# Tuning a nanobody against GimC subunit beta

Target, archaeal GimC subunit beta: MTEPAELRTELQTLAQELQMAAQQVATVNSQVRELEGSLEALQKQPKDRPVYRQVGPLLLEVEDRDELISELGSSIEKLQQHRRRLEEGEQKLRERYEQVVEQFEGSA

Starting nanobody: DVQLVESGGGLVQPGGSLRLSCAASGFTSNILSMGWFRQAPGKEREFIGSIYGMLGKTFYAVSEKGRFTISRDNSKNTLYLQMNSLRPEDTAVYYCAALTHGGGGPKFYWGQGTLVTVSS

This is the structural model for those sequences.
């Protein structure tokens, strides 16, 4: 039988882990949305209008627009795969957190 | 086996700087993210910030992120915390944490901590 003090310690640890995991999911979500917005804007840009990208302090014209579209698409796919893994981690932590809360409240 | 080992803690004067390191070893699963926590005497452990390893993006929970900088050397699997303009209230045990995901699912790992004392 797990003692209430041990459950409280586990709950605190899980809360800290959830805080970090949830923040990582939020960070990746924001990056996905940013890249998706960039890809959408790039696809809408008329073909006779130039496209520029920032490289440090410089603004450089993009020569091969189709290559950039492909690179963005690939980056988004890779980031979405990583997002799914982070979300799985967060979900498992939430499930464990809820189980420990139930055990703690039941022992009170 | 799997270890996170913090180092670089010690005694420092107010206004000083300190760089903490966290070496990750023995991991067979991909480390998705790493982060720093601290625990001041008599307080609960608090989140400082983290880095998502794939993109190197950082997040800081503490409002004083301008004083703290998180970085990672992926080639060495080492996480860093640069702390500047240190104050006595920064005195705490600093912990490294890592979130992994592999064949066994997601898992969190914690280091043993390194003590930072900021005192005149």
């Amino acid at each position: 039988m797990t003692e209430p003090a041990e459950l409280r310690t586990e709950l605190q640890t899980l809360a800290q882990e959830l805080q970090m995991a949830a923040q990582q999911v939020a960070t990746v979500n924001s990056q996905v949305r940013e890249l998706e917005g960039s890809l959408e804007a790039l696809q809408k840009q008329p073909k006779d209008r130039p496209v520029y990208r920032q490289v440090g302090p410089l603004l450089l014209e993009v020569e091969d627009r189709d290559e950039l579209i492909s690179e963005l698409g690939s980056s988004i796919e890779k980031l979405q795969q990583h997002r799914r893994r982070l979300e799985e981690g967060e979900q498992k932590l939430r499930e464990r957190y809820e189980q420990v809360v139930e055990q703690f409240e039941g022992s009170a | 086996d799997v270890q996170l080992v913090e180092s670089g803690g010690g005694l420092v004067q107010p206004g000083g700087s300190l760089r903490l390191s966290c070496a990750a070893s023995g991991f067979t699963s991909n480390i998705l993210s790493m982060g720093w926590f601290r625990q001041a005497p008599g307080k609960e452990r608090e989140f400082i910030g983290s880095i998502y390893g794939m993109l190197g993006k950082t997040f800081y929970a503490v409002s004083e992120k301008g004083r703290f900088t998180i970085s990672r050397d992926n080639s060495k699997n080492t996480l860093y915390l640069q702390m500047n303009s240190l104050r006595p209230e920064d005195t705490a045990v600093y912990y490294c944490a890592a979130l992994t995901h592999g064949g066994g699912g997601p898992k969190f790992y914690w280091g043993q901590g390194t003590l930072v004392t900021v005192s005149s």

The site lay along two helical stretches of the target, roughly Gln12 to Gln31 and Lys78 to Leu93. They mixed hydrophobic residues, such as Met20, Val28 and Leu86, with polar ones, such as Gln24, His82 and Arg85. The nanobody met them with its three CDR loops and part of its framework. Numbering is sequential along each chain rather than following an antibody scheme.

All structures and binding outcomes were computed, not measured. Each trial was compared with the reference, the best design up to that point.

## 1. L32D/P106L

The binder's Leu32, in CDR1, rested against target Arg85 and Leu86, while Pro106, in CDR3, touched target Gly89 and Lys92. Predicted binding improved, and this pair entered the reference. Asp32 only grazed the target, Leu106 kept the Gly89 contact, and binder Ser33 gained a hydrogen bond to target Gln24. That bond may have helped, but neither swap could be credited alone.

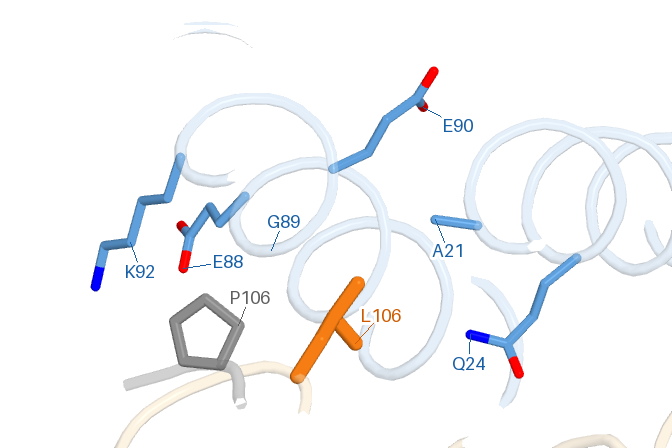
P106L near target Gly89 and Lys92, with the old side chain gray, the new one orange and target residues blue. Throughout, dashed lines are the polar contacts of just the one model drawn; the discussion ignores those that don't recur across predictions.

## 2. G35V/H101D

Binder Gly35, in CDR1, brushed target Met20, and His101, in CDR3, leaned on target Leu86. The variant came out far behind in the prediction. Val35 met Met20, and Asp101 formed a hydrogen bond to target His82 and a salt bridge with Arg85. Despite some losses elsewhere, these favorable-looking contacts left the drop unexplained.

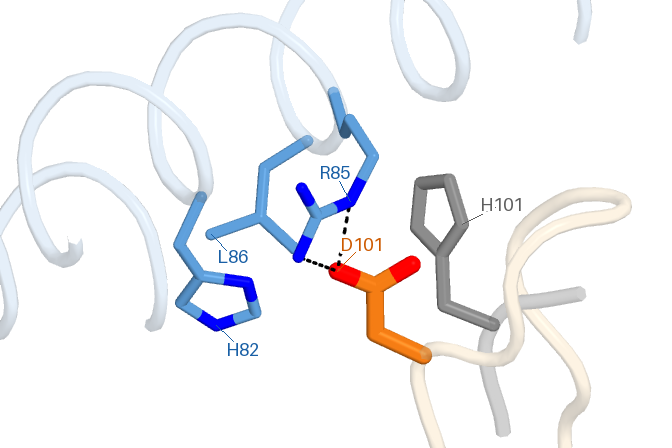
H101D beside target His82, Arg85 and Leu86.

## 3. L99H

Leu99, in the binder's CDR3, sat against target Ala21 and Gln24. Predicted binding was much weaker with histidine, and the nanobody could not be placed reliably. A rigid, polar ring may have fitted poorly so close to the helix.

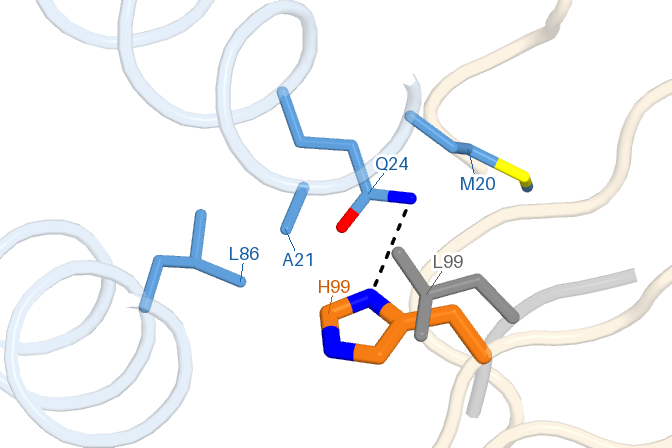
L99H with target Met20, Ala21, Gln24 and Leu86.

## 4. H101L/F108D

In CDR3, His101 touched target Leu86, while Phe108 lay against target Glu17, Met20 and Leu93. Swapping both sharply reduced predicted binding and left no dependable pose. Losing a ring that spanned both helices was a plausible cause, though the pair could not establish it.

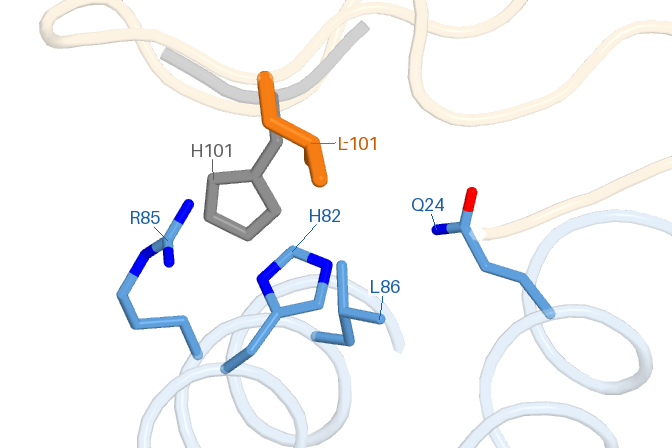
H101L near target Arg85 and Leu86, with the variant laid onto the earlier design's pose.

## 5. A97F

Ala97, at the base of CDR3, made only glancing contact with target Met20. The phenylalanine variant was predicted to bind far more weakly, and its position was uncertain. There was probably too little room for a large ring.

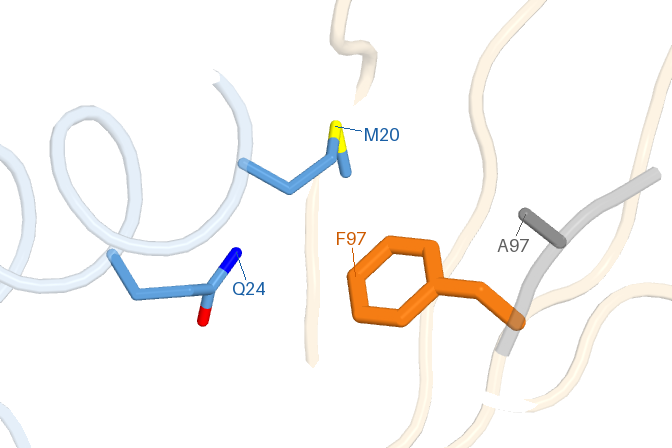
A97F near target Met20 and Gln24.

## 6. F108N

This swap changed only binder Phe108, the neighbor of target Glu17, Met20 and Leu93. Predicted binding was greatly reduced, with no convincing complex. Small, polar asparagine presumably could not cover the hydrophobic surface as the ring had.

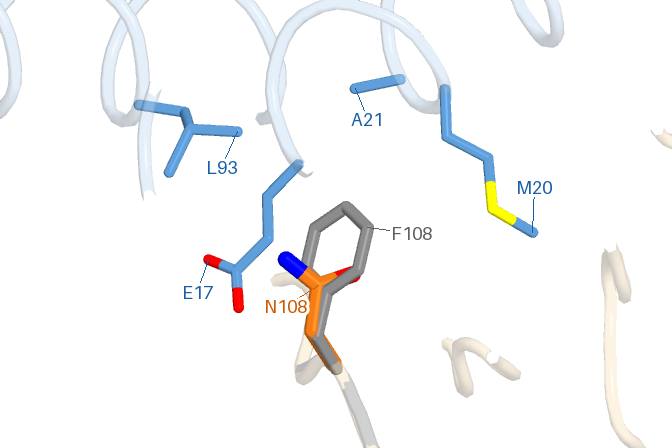
F108N near target Glu17, Met20 and Leu93, with the variant laid onto the earlier design's pose.

## 7. S33T/F108Y

Ser33, in CDR1, hydrogen-bonded to target Gln24, and binder Phe108 bridged target Met20 and Leu93. The swaps added a methyl group and a hydroxyl, respectively. The pair fell far behind in the prediction and had no reliable placement. Either addition might have disturbed a close fit, however conservative it looked.

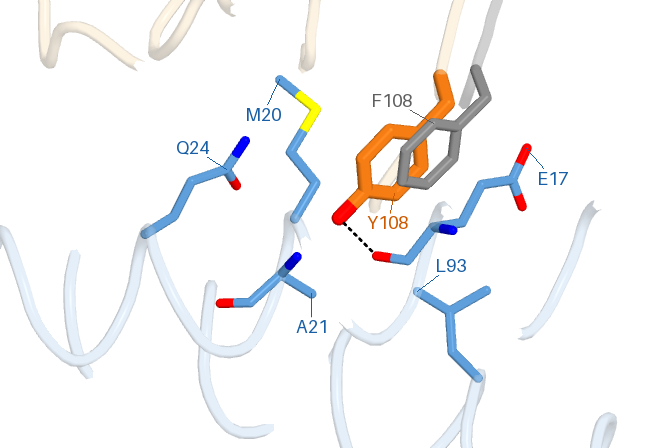
F108Y among target Glu17, Met20, Gln24 and Leu93.

## 8. D32L/F108A

Binder Asp32, lightly touching target Gln24, His82 and Leu86, returned to leucine, while Phe108 gave up its ring beside target Met20 and Leu93. Predicted binding was far weaker, and the pose was unresolved. The missing ring was a likely contributor, but the reversal at position 32 could also have mattered.

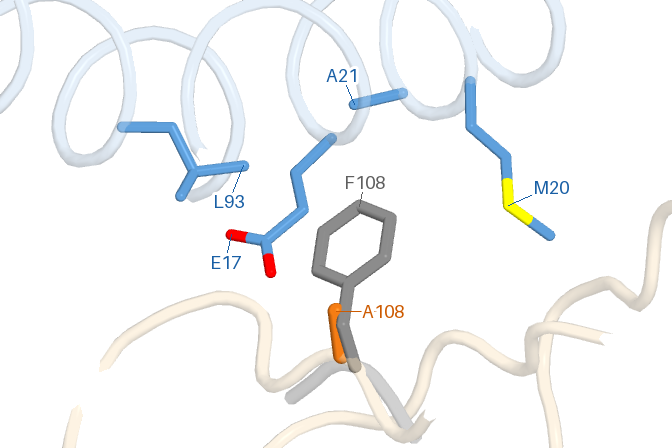
F108A with target Glu17, Met20, Ala21 and Leu93.

## 9. Y52F

Tyr52, in CDR2, contacted target Gln24, Thr27, Val28 and Leu86 and hydrogen-bonded to His82. Removing its hydroxyl greatly reduced predicted binding. Phe52 still touched Thr27, Val28 and His82, but the hydrogen bond was gone, as was the one from binder Ser33 to target Gln24. This suggested that polar bonding mattered here beyond what a ring could supply.

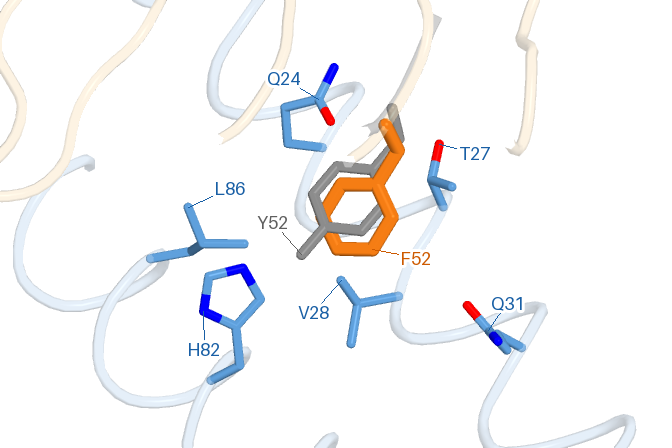
Y52F beside target Thr27, Val28 and His82.

## 10. F108D

Aspartate again replaced binder Phe108 next to target Glu17, Met20 and Leu93, this time alone. The variant was predicted to bind much more weakly and lacked a trustworthy pose, so F108D did not need H101L to cause a large loss. It probably both removed hydrophobic contact and put a repelling charge near Glu17.

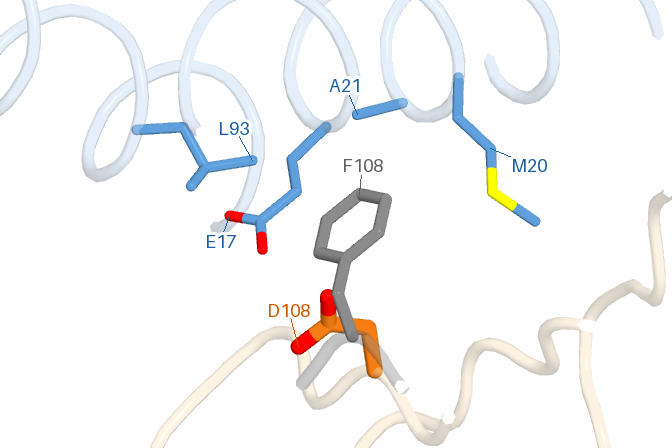
F108D near target Glu17, Met20 and Leu93.

## 11. L55S/L106N

Leu55, in CDR2, touched target Gln31, and Leu106, in CDR3, lay over target Gly89. With both made polar, the design came out far behind in the prediction and could not be positioned with confidence. Lost nonpolar contact at either position might have been responsible.

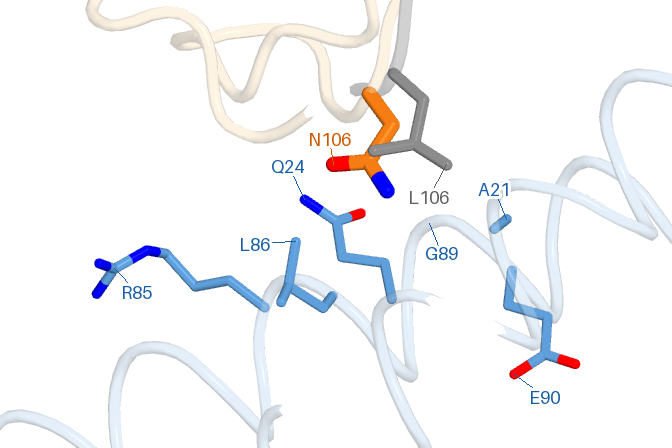
L106N with target Leu86, Gly89 and Glu90.

## 12. Y52D

Binder Tyr52 lay against target Gln24, Thr27, Val28 and Leu86, with a hydrogen bond to His82. Predicted binding was stronger with aspartate, and Y52D joined the reference. Asp52 hydrogen-bonded to both Gln24 and His82. Together with Y52F, this implied that polar partners counted for more here than aromatic bulk.

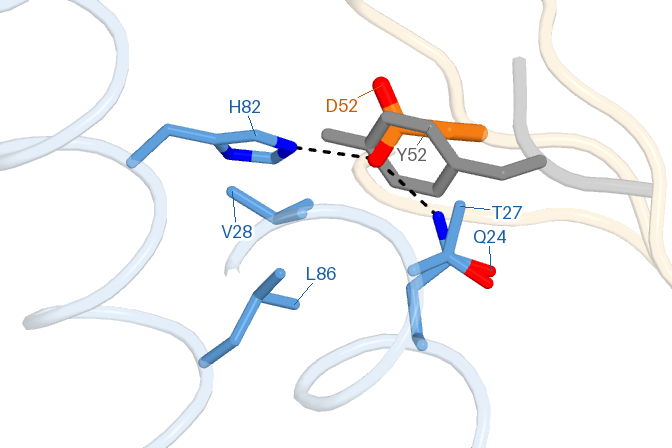
Y52D among target Gln24, Val28 and His82.

## 13. T28I

The binder's Thr28, in CDR1, had no consistent contact with the target. Predicted binding was essentially unchanged, and the swap was not kept. Ile28 also stayed clear of the target, which probably explained the indifference.

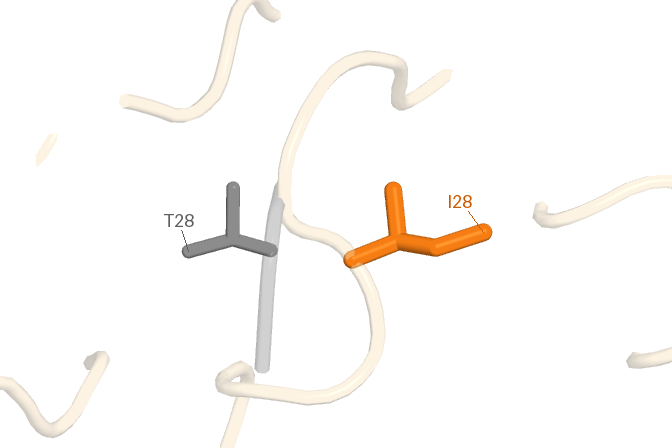
T28I, with the old binder laid onto the new pose and no target residue close enough to draw.

## 14. D32L/F108D

Binder Asp32 now rested against target His82 and Leu86, while Phe108 still met target Glu17, Met20 and Leu93. Predicted binding was much reduced, and no credible pose emerged. This matched the earlier effect of F108D alone, so it revealed little about Leu32.

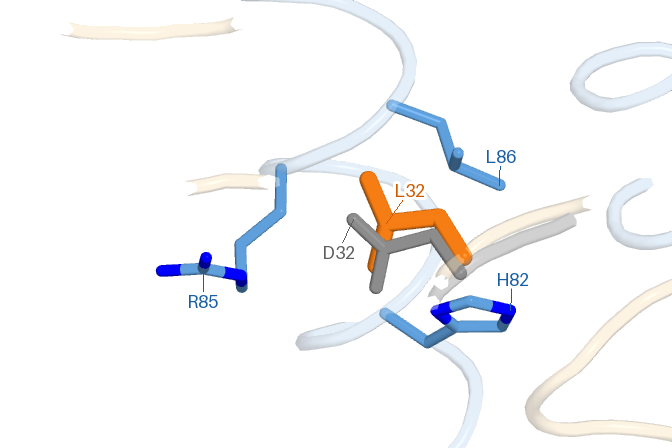
D32L near target His82, Arg85 and Leu86, with the variant laid onto the earlier design's pose.

## 15. G105E

Gly105, in CDR3, made no lasting target contact. The variant came out about level in the prediction, and the reference stood. Glu105 found no steady partner either, so the added charge apparently went unused.

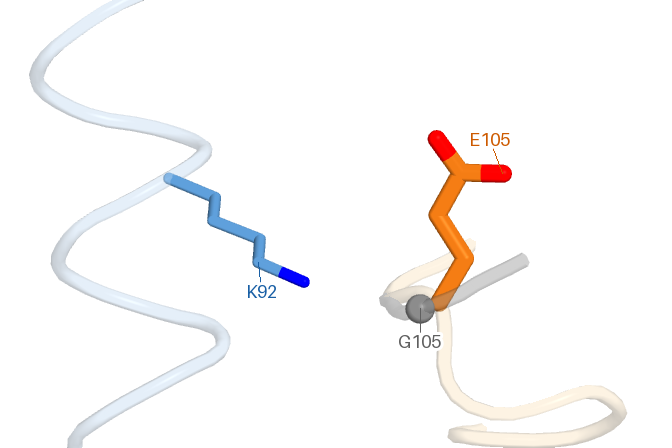
G105E with target Lys92.

## 16. L55S/F59L

In CDR2, Leu55 now reached target Val28, Gln31 and Leu79, and Phe59 touched target Gln23. The pair made predicted binding much weaker. Leu59 kept its contact, but Ser55 only skimmed Gln31, and binder Lys57 lost its hydrogen bond to that residue. Uncovering Val28 and Leu79 seemed the likelier cause, although F59L could have contributed.

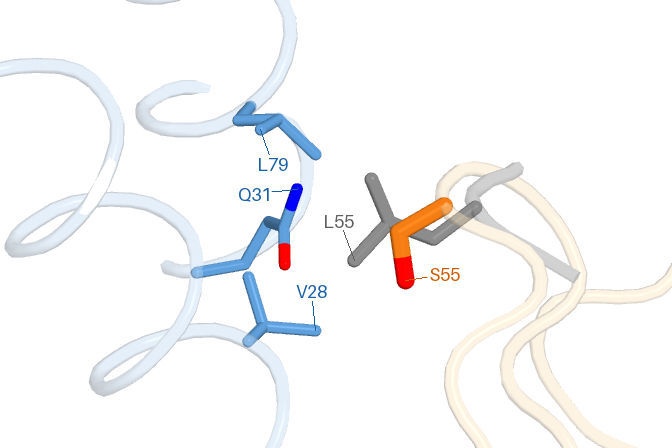
L55S beside target Val28, Gln31 and Leu79.

## 17. L55I/L99G

Binder Leu55 nestled against target Val28, Gln31 and Leu79, whereas Leu99 by now only brushed target Met20, Ala21 and Leu86. The variant came out ahead in the prediction and became the reference. Ile55 kept the same partners, and Gly99 had no regular contact. Less bulk at position 99 may have eased the fit, but the contacts did not explain the gain or separate the swaps.

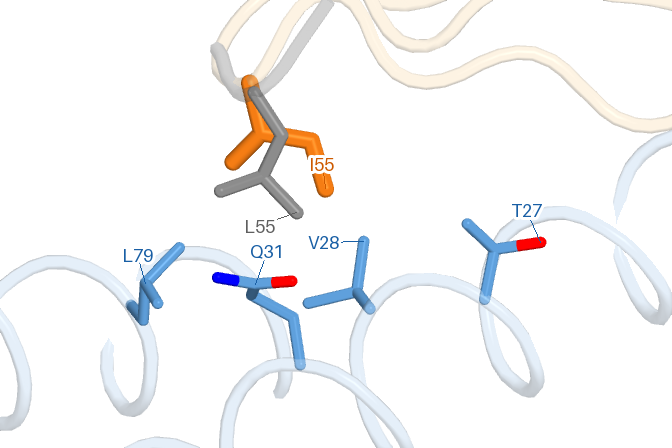
L55I with target Thr27, Val28, Gln31 and Leu79.

## 18. K57R/F108A

Lys57, in CDR2, touched target Thr27, and binder Phe108 lay against target Glu17, Met20 and Leu93. The variant was predicted to bind far more weakly. The nanobody shifted, with Arg57 forming a salt bridge to target Glu34 and Ala108 no longer reaching Leu93. Binder Asp32 and Ser33 also lost their hydrogen bonds to target Gln24. The new salt bridge apparently could not offset those losses.

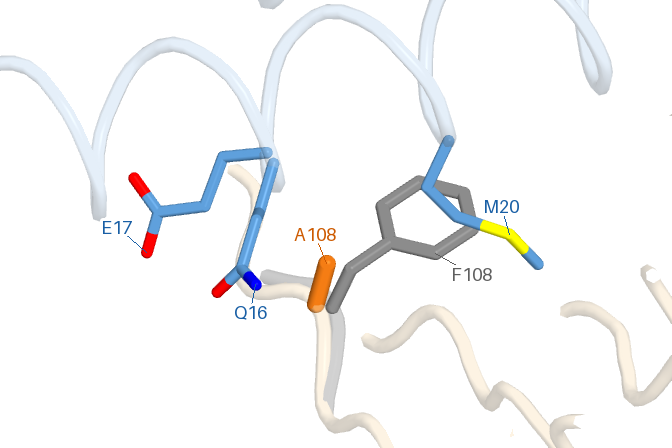
F108A near target Gln16, Glu17 and Met20, with the old binder laid onto the new pose.

## 19. D32G/D52G

Binder Asp32 made a salt bridge with target Arg85 and a backbone hydrogen bond to Gln24, while binder Asp52 hydrogen-bonded to target Gln24 and His82. Glycine at both positions sharply reduced predicted binding and left the placement uncertain. Lost polar bonds and floppier loops were both plausible reasons.

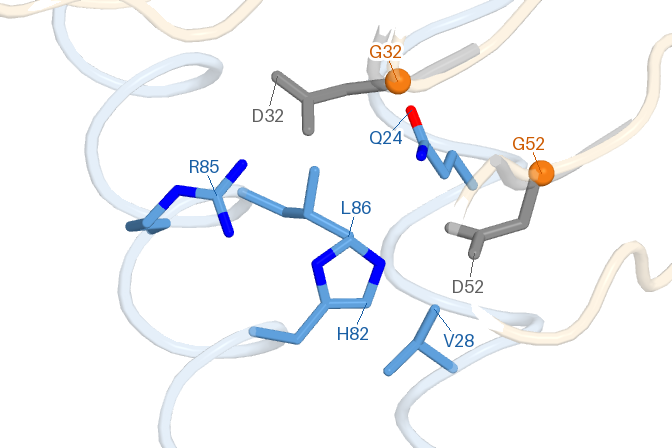
D32G/D52G near target Gln24, His82 and Arg85, with the variant laid onto the earlier design's pose.

## What this target wants from a binder

The best design overall came from trial 17 and carried L32D/Y52D/L55I/L99G/P106L. Its interface was modelled with confidence, and its predicted binding was far stronger than that of the start.

Final nanobody: DVQLVESGGGLVQPGGSLRLSCAASGFTSNIDSMGWFRQAPGKEREFIGSIDGMIGKTFYAVSEKGRFTISRDNSKNTLYLQMNSLRPEDTAVYYCAAGTHGGGGLKFYWGQGTLVTVSS

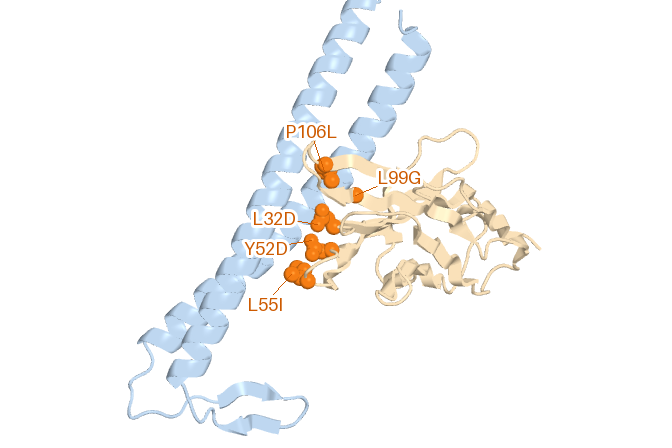
The whole final complex, with the target pale blue, the binder pale orange and side chains that differ from the start as orange spheres.

The predictions favored a polar center flanked by hydrophobic contacts. At the center, binder Asp52 hydrogen-bonded to target Gln24 and His82, supported by binder Ser33 at Gln24 and binder Asp32 at target Arg85. On one flank, binder Phe108 spanned target Met20 and Leu93. On the other, isoleucine or leucine at binder position 55 covered target Val28 and Leu79. Framework residues Phe37, Arg45, Phe47 and Trp110 extended the interface around target Gln16 and Met20, though no trial tested them.

The clearest things to avoid in the predictions were small polar or acidic residues at binder position 108, a ring without a hydrogen-bonding group at 52, phenylalanine at 97 and histidine at 99. Alanine or tyrosine at 108 and serine at 55 also fared poorly, but only appeared alongside other swaps. The favored designs kept the hydrophobic patches covered while giving target Gln24 and His82 hydrogen-bond partners.